# Designing a nanobody against a DUF6673 protein

The target is a DUF6673 domain-containing protein from Ethanoligenens harbinense.

Target sequence: MEINGVTLDLDLDDMDKAEQVQKVIEGMQSKIEQVKETDDYVTGGRKVCRIVNDCFNQIFGTGTSEKIFEGMKLTPHIDAFVALGDAIKEQKEQQNAHMQSVCHKYSPNRTERRARKK

Starting nanobody binder, numbered sequentially: QVQLVESGGGLVQAGGSLRLSCAASGSTVSGANMGWYRQAPGKQRELVAAILGFALTIYADSVKGRFTISRDNAKNTVYLQMNSLKPGDTAVYYCNLMTIAGGKMDTYWGQGTQVTVSS

Here is the predicted structure of the unmutated complex.
Amino acid sequence: MEINGVTLDLDLDDMDKAEQVQKVIEGMQSKIEQVKETDDYVTGGRKVCRIVNDCFNQIFGTGTSEKIFEGMKLTPHIDAFVALGDAIKEQKEQQNAHMQSVCHKYSPNRTERRARKK
Amino acid sequence: QVQLVESGGGLVQAGGSLRLSCAASGSTVSGANMGWYRQAPGKQRELVAAILGFALTIYADSVKGRFTISRDNAKNTVYLQMNSLKPGDTAVYYCNLMTIAGGKMDTYWGQGTQVTVSS
């Protein structure tokens, strides 16, 4: 995926990467709960930017957020977060479509058992 | 199965008002990250307004003071109140829902509703 001209390597076919991403997302739930209804705009906005920065740095490596964001601009952080969600969904859909194509092409038939007798 | 259905679009004169609705099914809007985006022909989709988690609301500079995002948990619906509409607000408006739970990040988009503002 690419954000602000920076290429970010997201490969969820790698089960070690997929597990890492899952754990980062698990940690985000508790952080998002720290954004309080009583927070003013600036306080809440900074919390959101830090949550997104931490997410990208943990997934793509230390220093990533500094490459893709200019300071604490809230709208770009939200756009990037939504883009991450879209990218995760797109990889899952591509993997599912590939598996469905393989399963369709590899439809079991009666001759398949006979072909193994070599 | 999460579905988002936008409604409330239409044709309106400049200076008028519309209220868009995004009814969610298969997921709760309470505590969800939800937003309204818009896309005019030949342009990129842009954020209009968002409500993050329980409370934080965010607006694009072009709509601040004119648009209000709100949430009704009892109806499982998110609204966009659009006042003082301008021809430049003409676009297809899309609802987005993102959930973060159980180590999963899931995103959903509605099919959109057309808003046309005539001079």
């Amino acid at each position: 995926m690419e954000i602000n001209g920076v290429t970010l390597d997201l490969d969820l076919d790698d089960m070690d990467k997929a597990e890492q991403v899952q754990k980062v997302i698990e940690g985000m739930q508790s952080k998002i709960e720290q954004v309080k209804e009583t927070d003013d705009y600036v306080t809440g906005g900074r919390k959101v930017c830090r949550i997104v920065n931490d997410c990208f740095n943990q997934i793509f490596g230390t220093g990533t957020s500094e490459k893709i964001f200019e300071g604490m601009k809230l709208t770009p952080h939200i756009d990037a977060f939504v883009a991450l969600g879209d990218a995760i969904k797109e990889q899952k859909e591509q993997q599912n479509a590939h598996m469905q194509s393989v399963c369709h092409k590899y439809s079991p038939n009666r001759t398949e058992r006979r072909a193994r007798k070599k | 199965q999460v579905q988002l259905v936008e409604s409330g679009g239409g044709l309106v004169q400049a200076g008028g008002s519309l209220r868009l609705s995004c009814a969610a099914s298969g997921s709760t809007v309470s505590g969800a990250n939800m937003g309204w985006y818009r896309q005019a022909p030949g342009k990129q989709r842009e954020l209009v307004a968002a409500i993050l988690g329980f409370a934080l609301t965010i607006y694009a500079d072009s709509v601040k003071g004119r648009f209000t995002i709100s949430r009704d948990n009892a109806k499982n619906t998110v609204y966009l109140q659009m006042n003082s509409l301008k021809p430049g607000d003409t676009a297809v408006y899309y609802c987005n829902l993102m959930t973060i739970a159980g180590g999963k990040m899931d995103t959903y988009w509605g099919q959109g509703t057309q808003v046309t503002v005539s001079s």

All structures and binding outcomes here are computed predictions, with no affinity measurements behind them.

## Step 1

What happens on changing binder glycine 102 to aspartate and threonine 107 to glutamine?

Result: Predicted binding is stronger, and this becomes the running best. Asp102 keeps glycine's backbone hydrogen bond to target Gln29. Gln107 loses threonine's backbone bond to target Lys89 but still rests on Gly85, and now packs against Val82 and hydrogen-bonds to its backbone and to Asp86. Binder Phe54 also gains contact with target Lys36. Glutamine's longer reach may help, though neither replacement is tested alone.

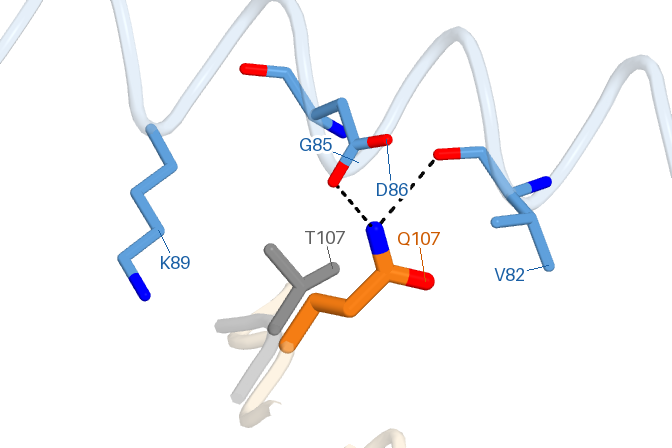
Threonine 107 (gray, old) to glutamine (orange, new), with target Val82, Gly85, Asp86 and Lys89 in blue. Only one of the repeated predictions is pictured each time, with dashes for its possible hydrogen bonds; only those that persist from model to model count as bonds in the text.

## Step 2

How does the binder fare with leucine 56 to isoleucine, isoleucine 100 to leucine and glutamine 107 to phenylalanine?

Result: It is far less likely to bind, by the model, so the running best stands. Leu56 ordinarily meets target Tyr41 and Gly44, while binder Ile100 meets target Ile32 and Phe81. The variant cannot be placed reliably, but phenylalanine's inability to make glutamine's side-chain hydrogen bonds may contribute.

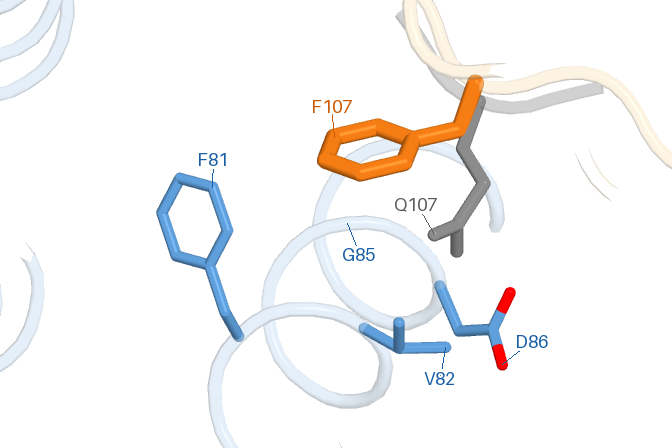
Glutamine 107 to phenylalanine, overlaid on the earlier pose, with target Val82, Gly85 and Asp86.

## Step 3

What follows from changing binder leucine 52 to alanine, methionine 98 to valine and glutamine 107 to phenylalanine?

Result: Predicted binding is much weaker, and the replacements are dropped. In the running best, Leu52 touches target Val48, and binder Met98 covers target Phe81 and Val82. Shorter side chains could leave these nonpolar surfaces uncovered, though no dependable structure shows this.

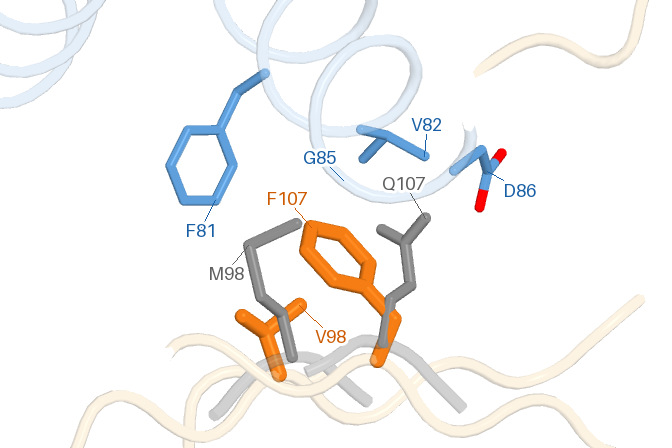
Glutamine 107 to phenylalanine and methionine 98 to valine, with target Phe81, Val82 and Asp86.

## Step 4

What about binder glycine 103 to tyrosine and aspartate 106 to serine?

Result: The model finds this variant much less likely to bind, and it is discarded. Gly103 grazes target Gln22, Ile25, Glu26 and Gln29, and binder Asp106 brushes target Lys92. Such light contacts explain little, and the new arrangement is uncertain. Tyrosine might crowd the helix or restrict the binder's loop.

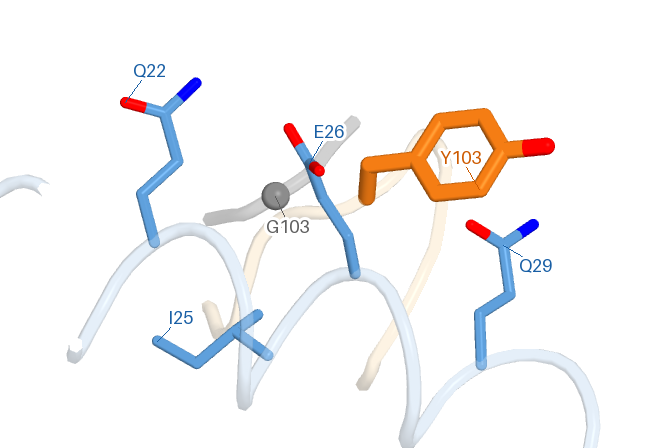
Glycine 103 to tyrosine, with target Gln22, Ile25, Glu26 and Gln29.

## Step 5

How do phenylalanine 54 to tyrosine and leucine 56 to glutamate affect the binder?

Result: They make predicted binding far weaker and are not kept. Beforehand, Phe54 lies against target Lys36, and binder Leu56 against target Tyr41 and Gly44. No trustworthy pose emerges, but a charge in leucine's packed position could be costly.

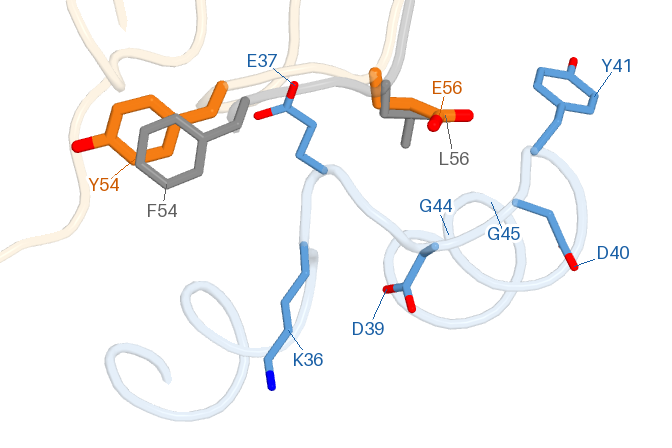
Leucine 56 to glutamate and phenylalanine 54 to tyrosine, with target Lys36, Tyr41 and Gly44.

## Step 6

What comes of changing binder methionine 34 to valine and methionine 105 to arginine?

Result: Binding is far less likely, by the model, and the running best stays. Met34 has no consistent target contact, whereas Met105 nestles among target Ile25, Phe81, Leu84 and Gly85. Charged arginine probably suits that oily patch poorly, although its placement is unresolved.

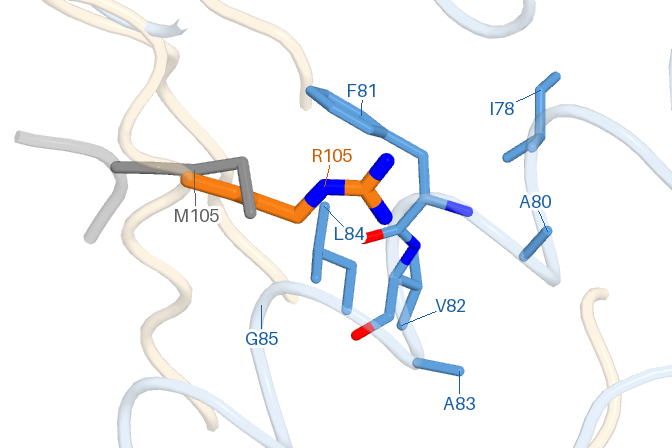
Methionine 105 to arginine, overlaid on the earlier pose, with target Phe81, Leu84 and Gly85.

## Step 7

What do isoleucine 58 to asparagine and aspartate 106 to glycine do to the binder?

Result: Predicted binding weakens greatly, so both are dropped. Ile58 normally packs against target Leu74 and Ile78, while binder Asp106 only skims target Lys92. With the complex uncertain, lost hydrophobic packing at 58 is a plausible but unproven cause.

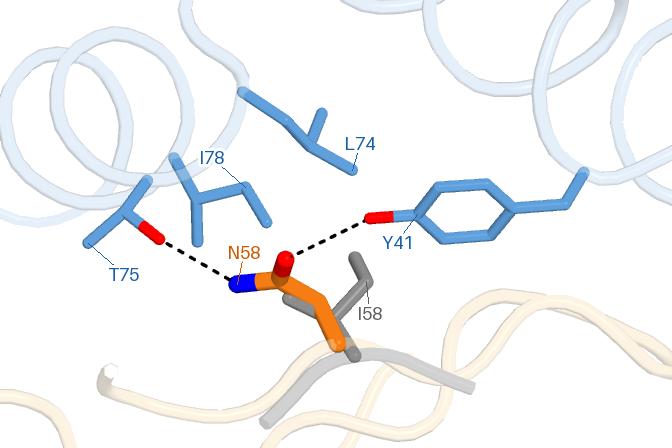
Isoleucine 58 to asparagine, with target Tyr41, Leu74, Thr75 and Ile78.

## Step 8

How does the binder respond to leucine 52 to valine, isoleucine 100 to glycine and glycine 103 to arginine?

Result: By the model, it is much less likely to bind, and nothing carries forward. No reliable pose is found. Valine may fall short of target Val48, glycine removes the side chain that meets target Ile32 and Phe81, and arginine may be cramped near target Ile25.

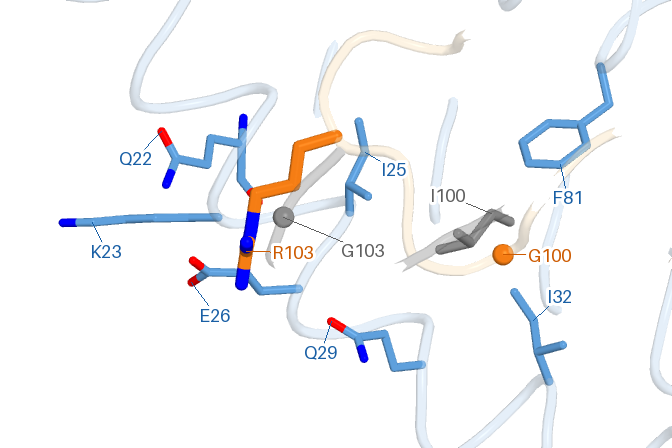
Isoleucine 100 to glycine and glycine 103 to arginine, overlaid on the earlier pose, with target Ile25, Ile32 and Phe81.

## Step 9

What about binder leucine 56 to threonine, isoleucine 58 to valine and methionine 98 to tyrosine?

Result: Much weaker predicted binding leaves the running best in place. The smaller residues may loosen packing on target Tyr41, Leu74 and Ile78, and a rigid ring may fit target Phe81 and Val82 less well than flexible methionine. The modelled complex is too uncertain to tell.

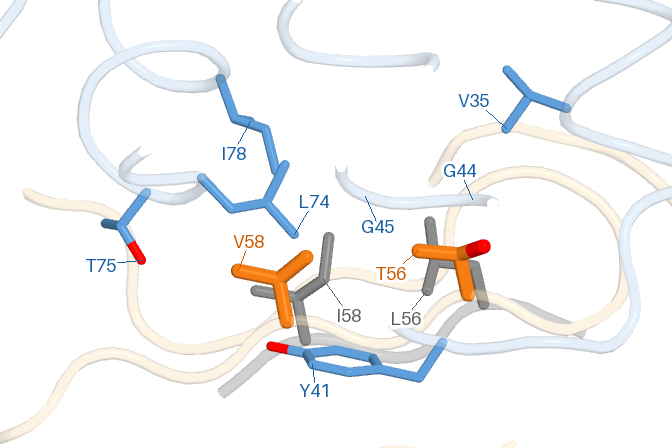
Leucine 56 to threonine and isoleucine 58 to valine, with target Tyr41, Leu74 and Ile78.

## Step 10

What follows from changing binder glycine 53 to alanine, threonine 57 to isoleucine and asparagine 96 to phenylalanine?

Result: This design is more likely to bind, by the model, and becomes the running best. Unlike asparagine, Phe96 packs against target Val82. Position 53 shifts its light contact from target Lys36 to Ile32 and Val35, and position 57 still only grazes target Tyr41. Binder Tyr37 gains a hydrogen bond to target Asp79, binder Leu47 meets target Ile78, and binder Phe54 leaves target Lys36. Added nonpolar contact may explain the gain, but no single replacement can be credited.

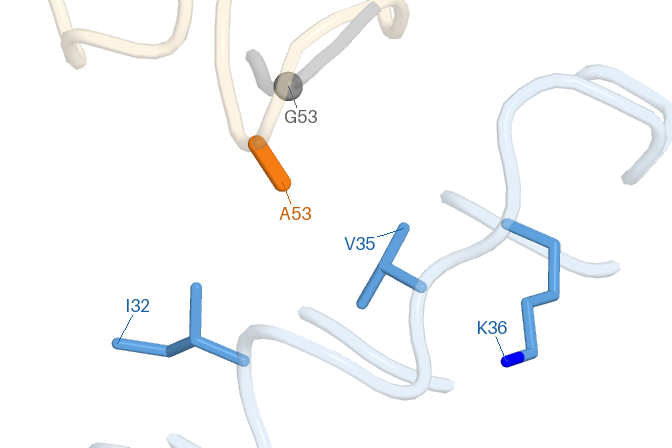
Glycine 53 to alanine, with target Ile32, Val35 and Lys36.

## Step 11

How do leucine 56 to asparagine and isoleucine 58 to aspartate affect the binder?

Result: Predicted binding is far weaker, and neither is kept. Asn56 stays on target Gly44 and hydrogen-bonds to its backbone but loses target Tyr41. Binder Asp58 keeps target Leu74 and trades Ile78 for hydrogen bonds to Thr75. Binder Trp109 also stops packing against target Asp86. The new polar bonds apparently cannot repay the lost packing.

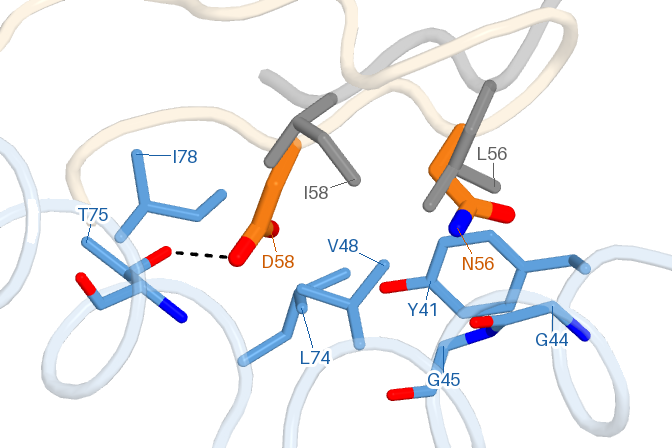
Leucine 56 to asparagine and isoleucine 58 to aspartate, with target Tyr41, Gly44, Thr75 and Ile78.

## Step 12

What happens with binder leucine 52 to aspartate and isoleucine 100 to valine?

Result: The model rates binding much less likely, so the running best holds. There, Leu52 contacts target Val48 and Ile78, and binder Ile100 contacts target Met28, Ile32 and Phe81. A charge in one hydrophobic patch and a shorter side chain in the other could both hurt, though the new contacts are unknown.

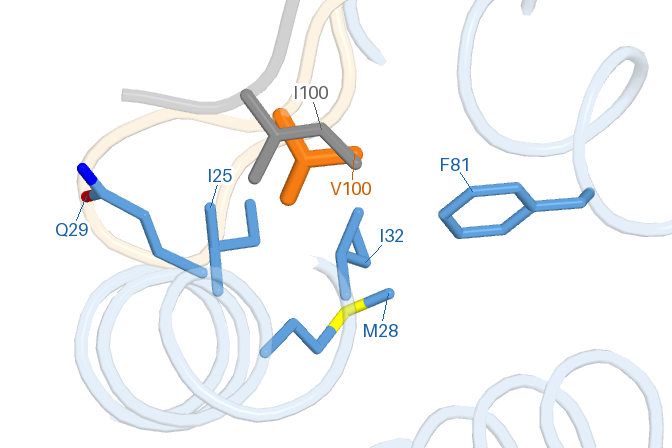
Isoleucine 100 to valine, overlaid on the earlier pose, with target Met28, Ile32 and Phe81.

## Step 13

What comes of changing binder isoleucine 57 to leucine and glutamine 107 to arginine?

Result: The pair gives much weaker predicted binding and is discarded. Ile57 hardly reaches target Tyr41, whereas binder Gln107 by now hydrogen-bonds with target Val82, Asp86 and Lys89. Arginine may be too long for this network, but no credible pose confirms that.

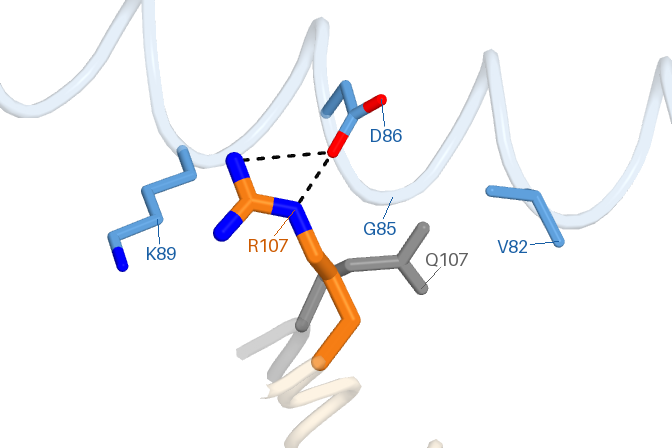
Glutamine 107 to arginine, with target Val82, Gly85, Asp86 and Lys89.

## Step 14

How does the binder fare with leucine 52 to glutamate, isoleucine 58 to leucine and alanine 101 to leucine?

Result: It is far less likely to bind, by the model, and is set aside. Glu52 gives up leucine's packing on target Val48 and Ile78 and sits near target Glu37, where like charges presumably repel. Binder Leu58 retains target Leu74 and Ile78, and position 101 still just brushes target Gln29. Binder Leu56 also loses target Tyr41.

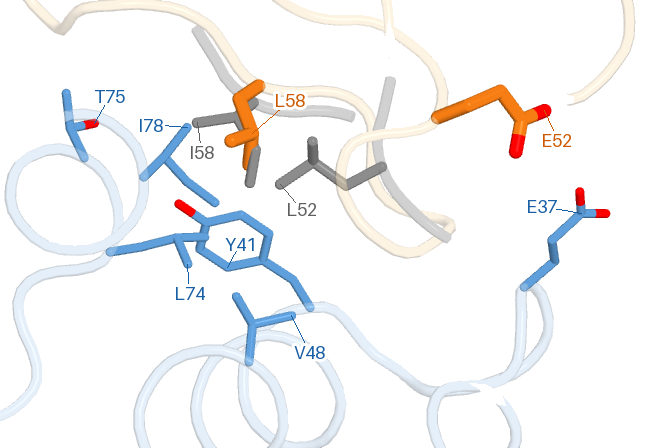
Isoleucine 58 to leucine and leucine 52 to glutamate, with target Glu37, Val48, Leu74 and Ile78.

## Step 15

What about binder isoleucine 58 to leucine and phenylalanine 96 to lysine?

Result: Predicted binding becomes much weaker, and the running best remains. The variant has no settled pose. Since Leu58 keeps its contacts in step 14, suspicion falls more on charged lysine replacing the ring against target Val82, though either could contribute.

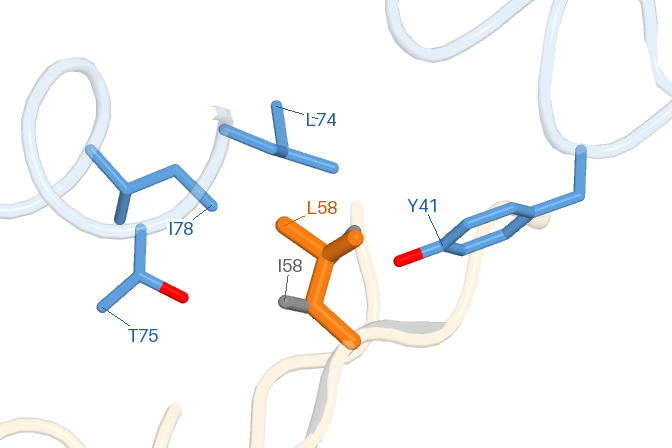
Isoleucine 58 to leucine, overlaid on the earlier pose, with target Leu74, Thr75 and Ile78.

## Step 16

What do phenylalanine 96 to leucine, methionine 98 to glutamate and aspartate 102 to leucine do to the binder?

Result: They make it much less likely to bind, by the model, and are dropped. Phe96 and Met98 both cover target Val82, with methionine also reaching target Phe81, so less bulk and an added charge may spoil this patch. Binder Leu102 could in principle keep the backbone bond to target Gln29, but the geometry is unresolved.

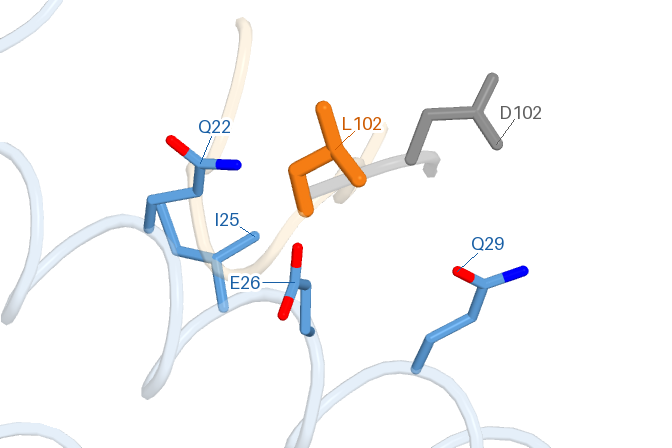
Aspartate 102 to leucine, overlaid on the earlier pose, with target Ile25, Glu26 and Gln29.

## Step 17

What happens on changing binder valine 29 to isoleucine and phenylalanine 54 to glycine?

Result: Predicted binding is stronger, and both replacements are kept. Neither position contacts the target steadily before or after, but binder Ala53 now packs against target Lys36. The effect seems indirect, perhaps through glycine letting the loop settle closer.

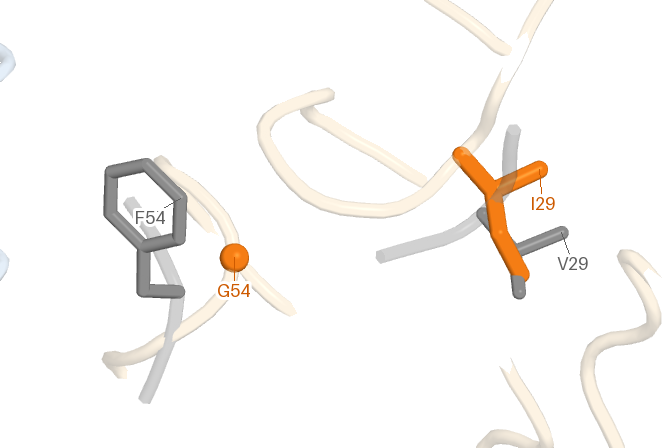
Phenylalanine 54 to glycine and valine 29 to isoleucine, with no target residue near enough to draw.

## The overall best

The step 17 design, which also carries the replacements from steps 1 and 10, has far stronger predicted binding than the start and a confidently modelled interface.

Final sequence: QVQLVESGGGLVQAGGSLRLSCAASGSTISGANMGWYRQAPGKQRELVAAILAGALIIYADSVKGRFTISRDNAKNTVYLQMNSLKPGDTAVYYCFLMTIADGKMDQYWGQGTQVTVSS

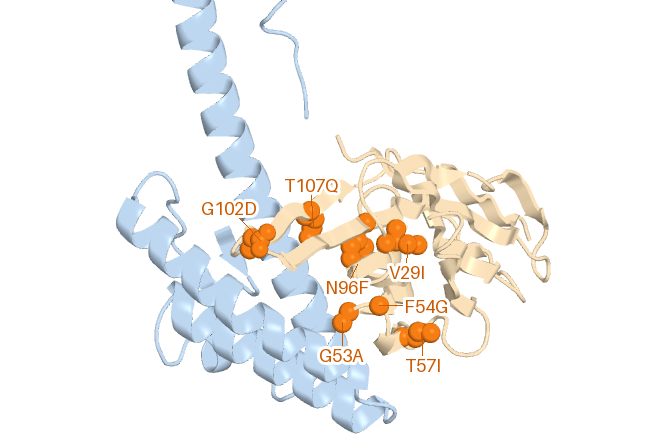
The final complex, with the target pale blue, the binder pale orange and side chains that differ from the start as orange spheres.

## What this target wants

The predictions favor hydrophobic cover for the target's helices. Binder Leu47, Leu52 and Ile58 gather around target Ile78, and binder Leu56 rests on target Tyr41. Binder Met98, Ile100 and Met105 surround target Phe81.

Polar contacts complete the modelled interface. Binder Gln107 and Trp109 hydrogen-bond to target Asp86, binder Tyr37 to target Asp79, and the backbone of binder Asp102 to target Gln29. Binder Arg45 and Asp106 form salt bridges with target Asp86 and Lys92, respectively. Small residues at binder positions 53 and 54 and phenylalanine at 96 accompany predicted gains.

The predictions disfavor charged, polar or shorter side chains at binder positions 52, 56, 58, 98, 100 and 105, bulk at 103, and phenylalanine or arginine at 107. Because every step combines replacements, these preferences remain inferences.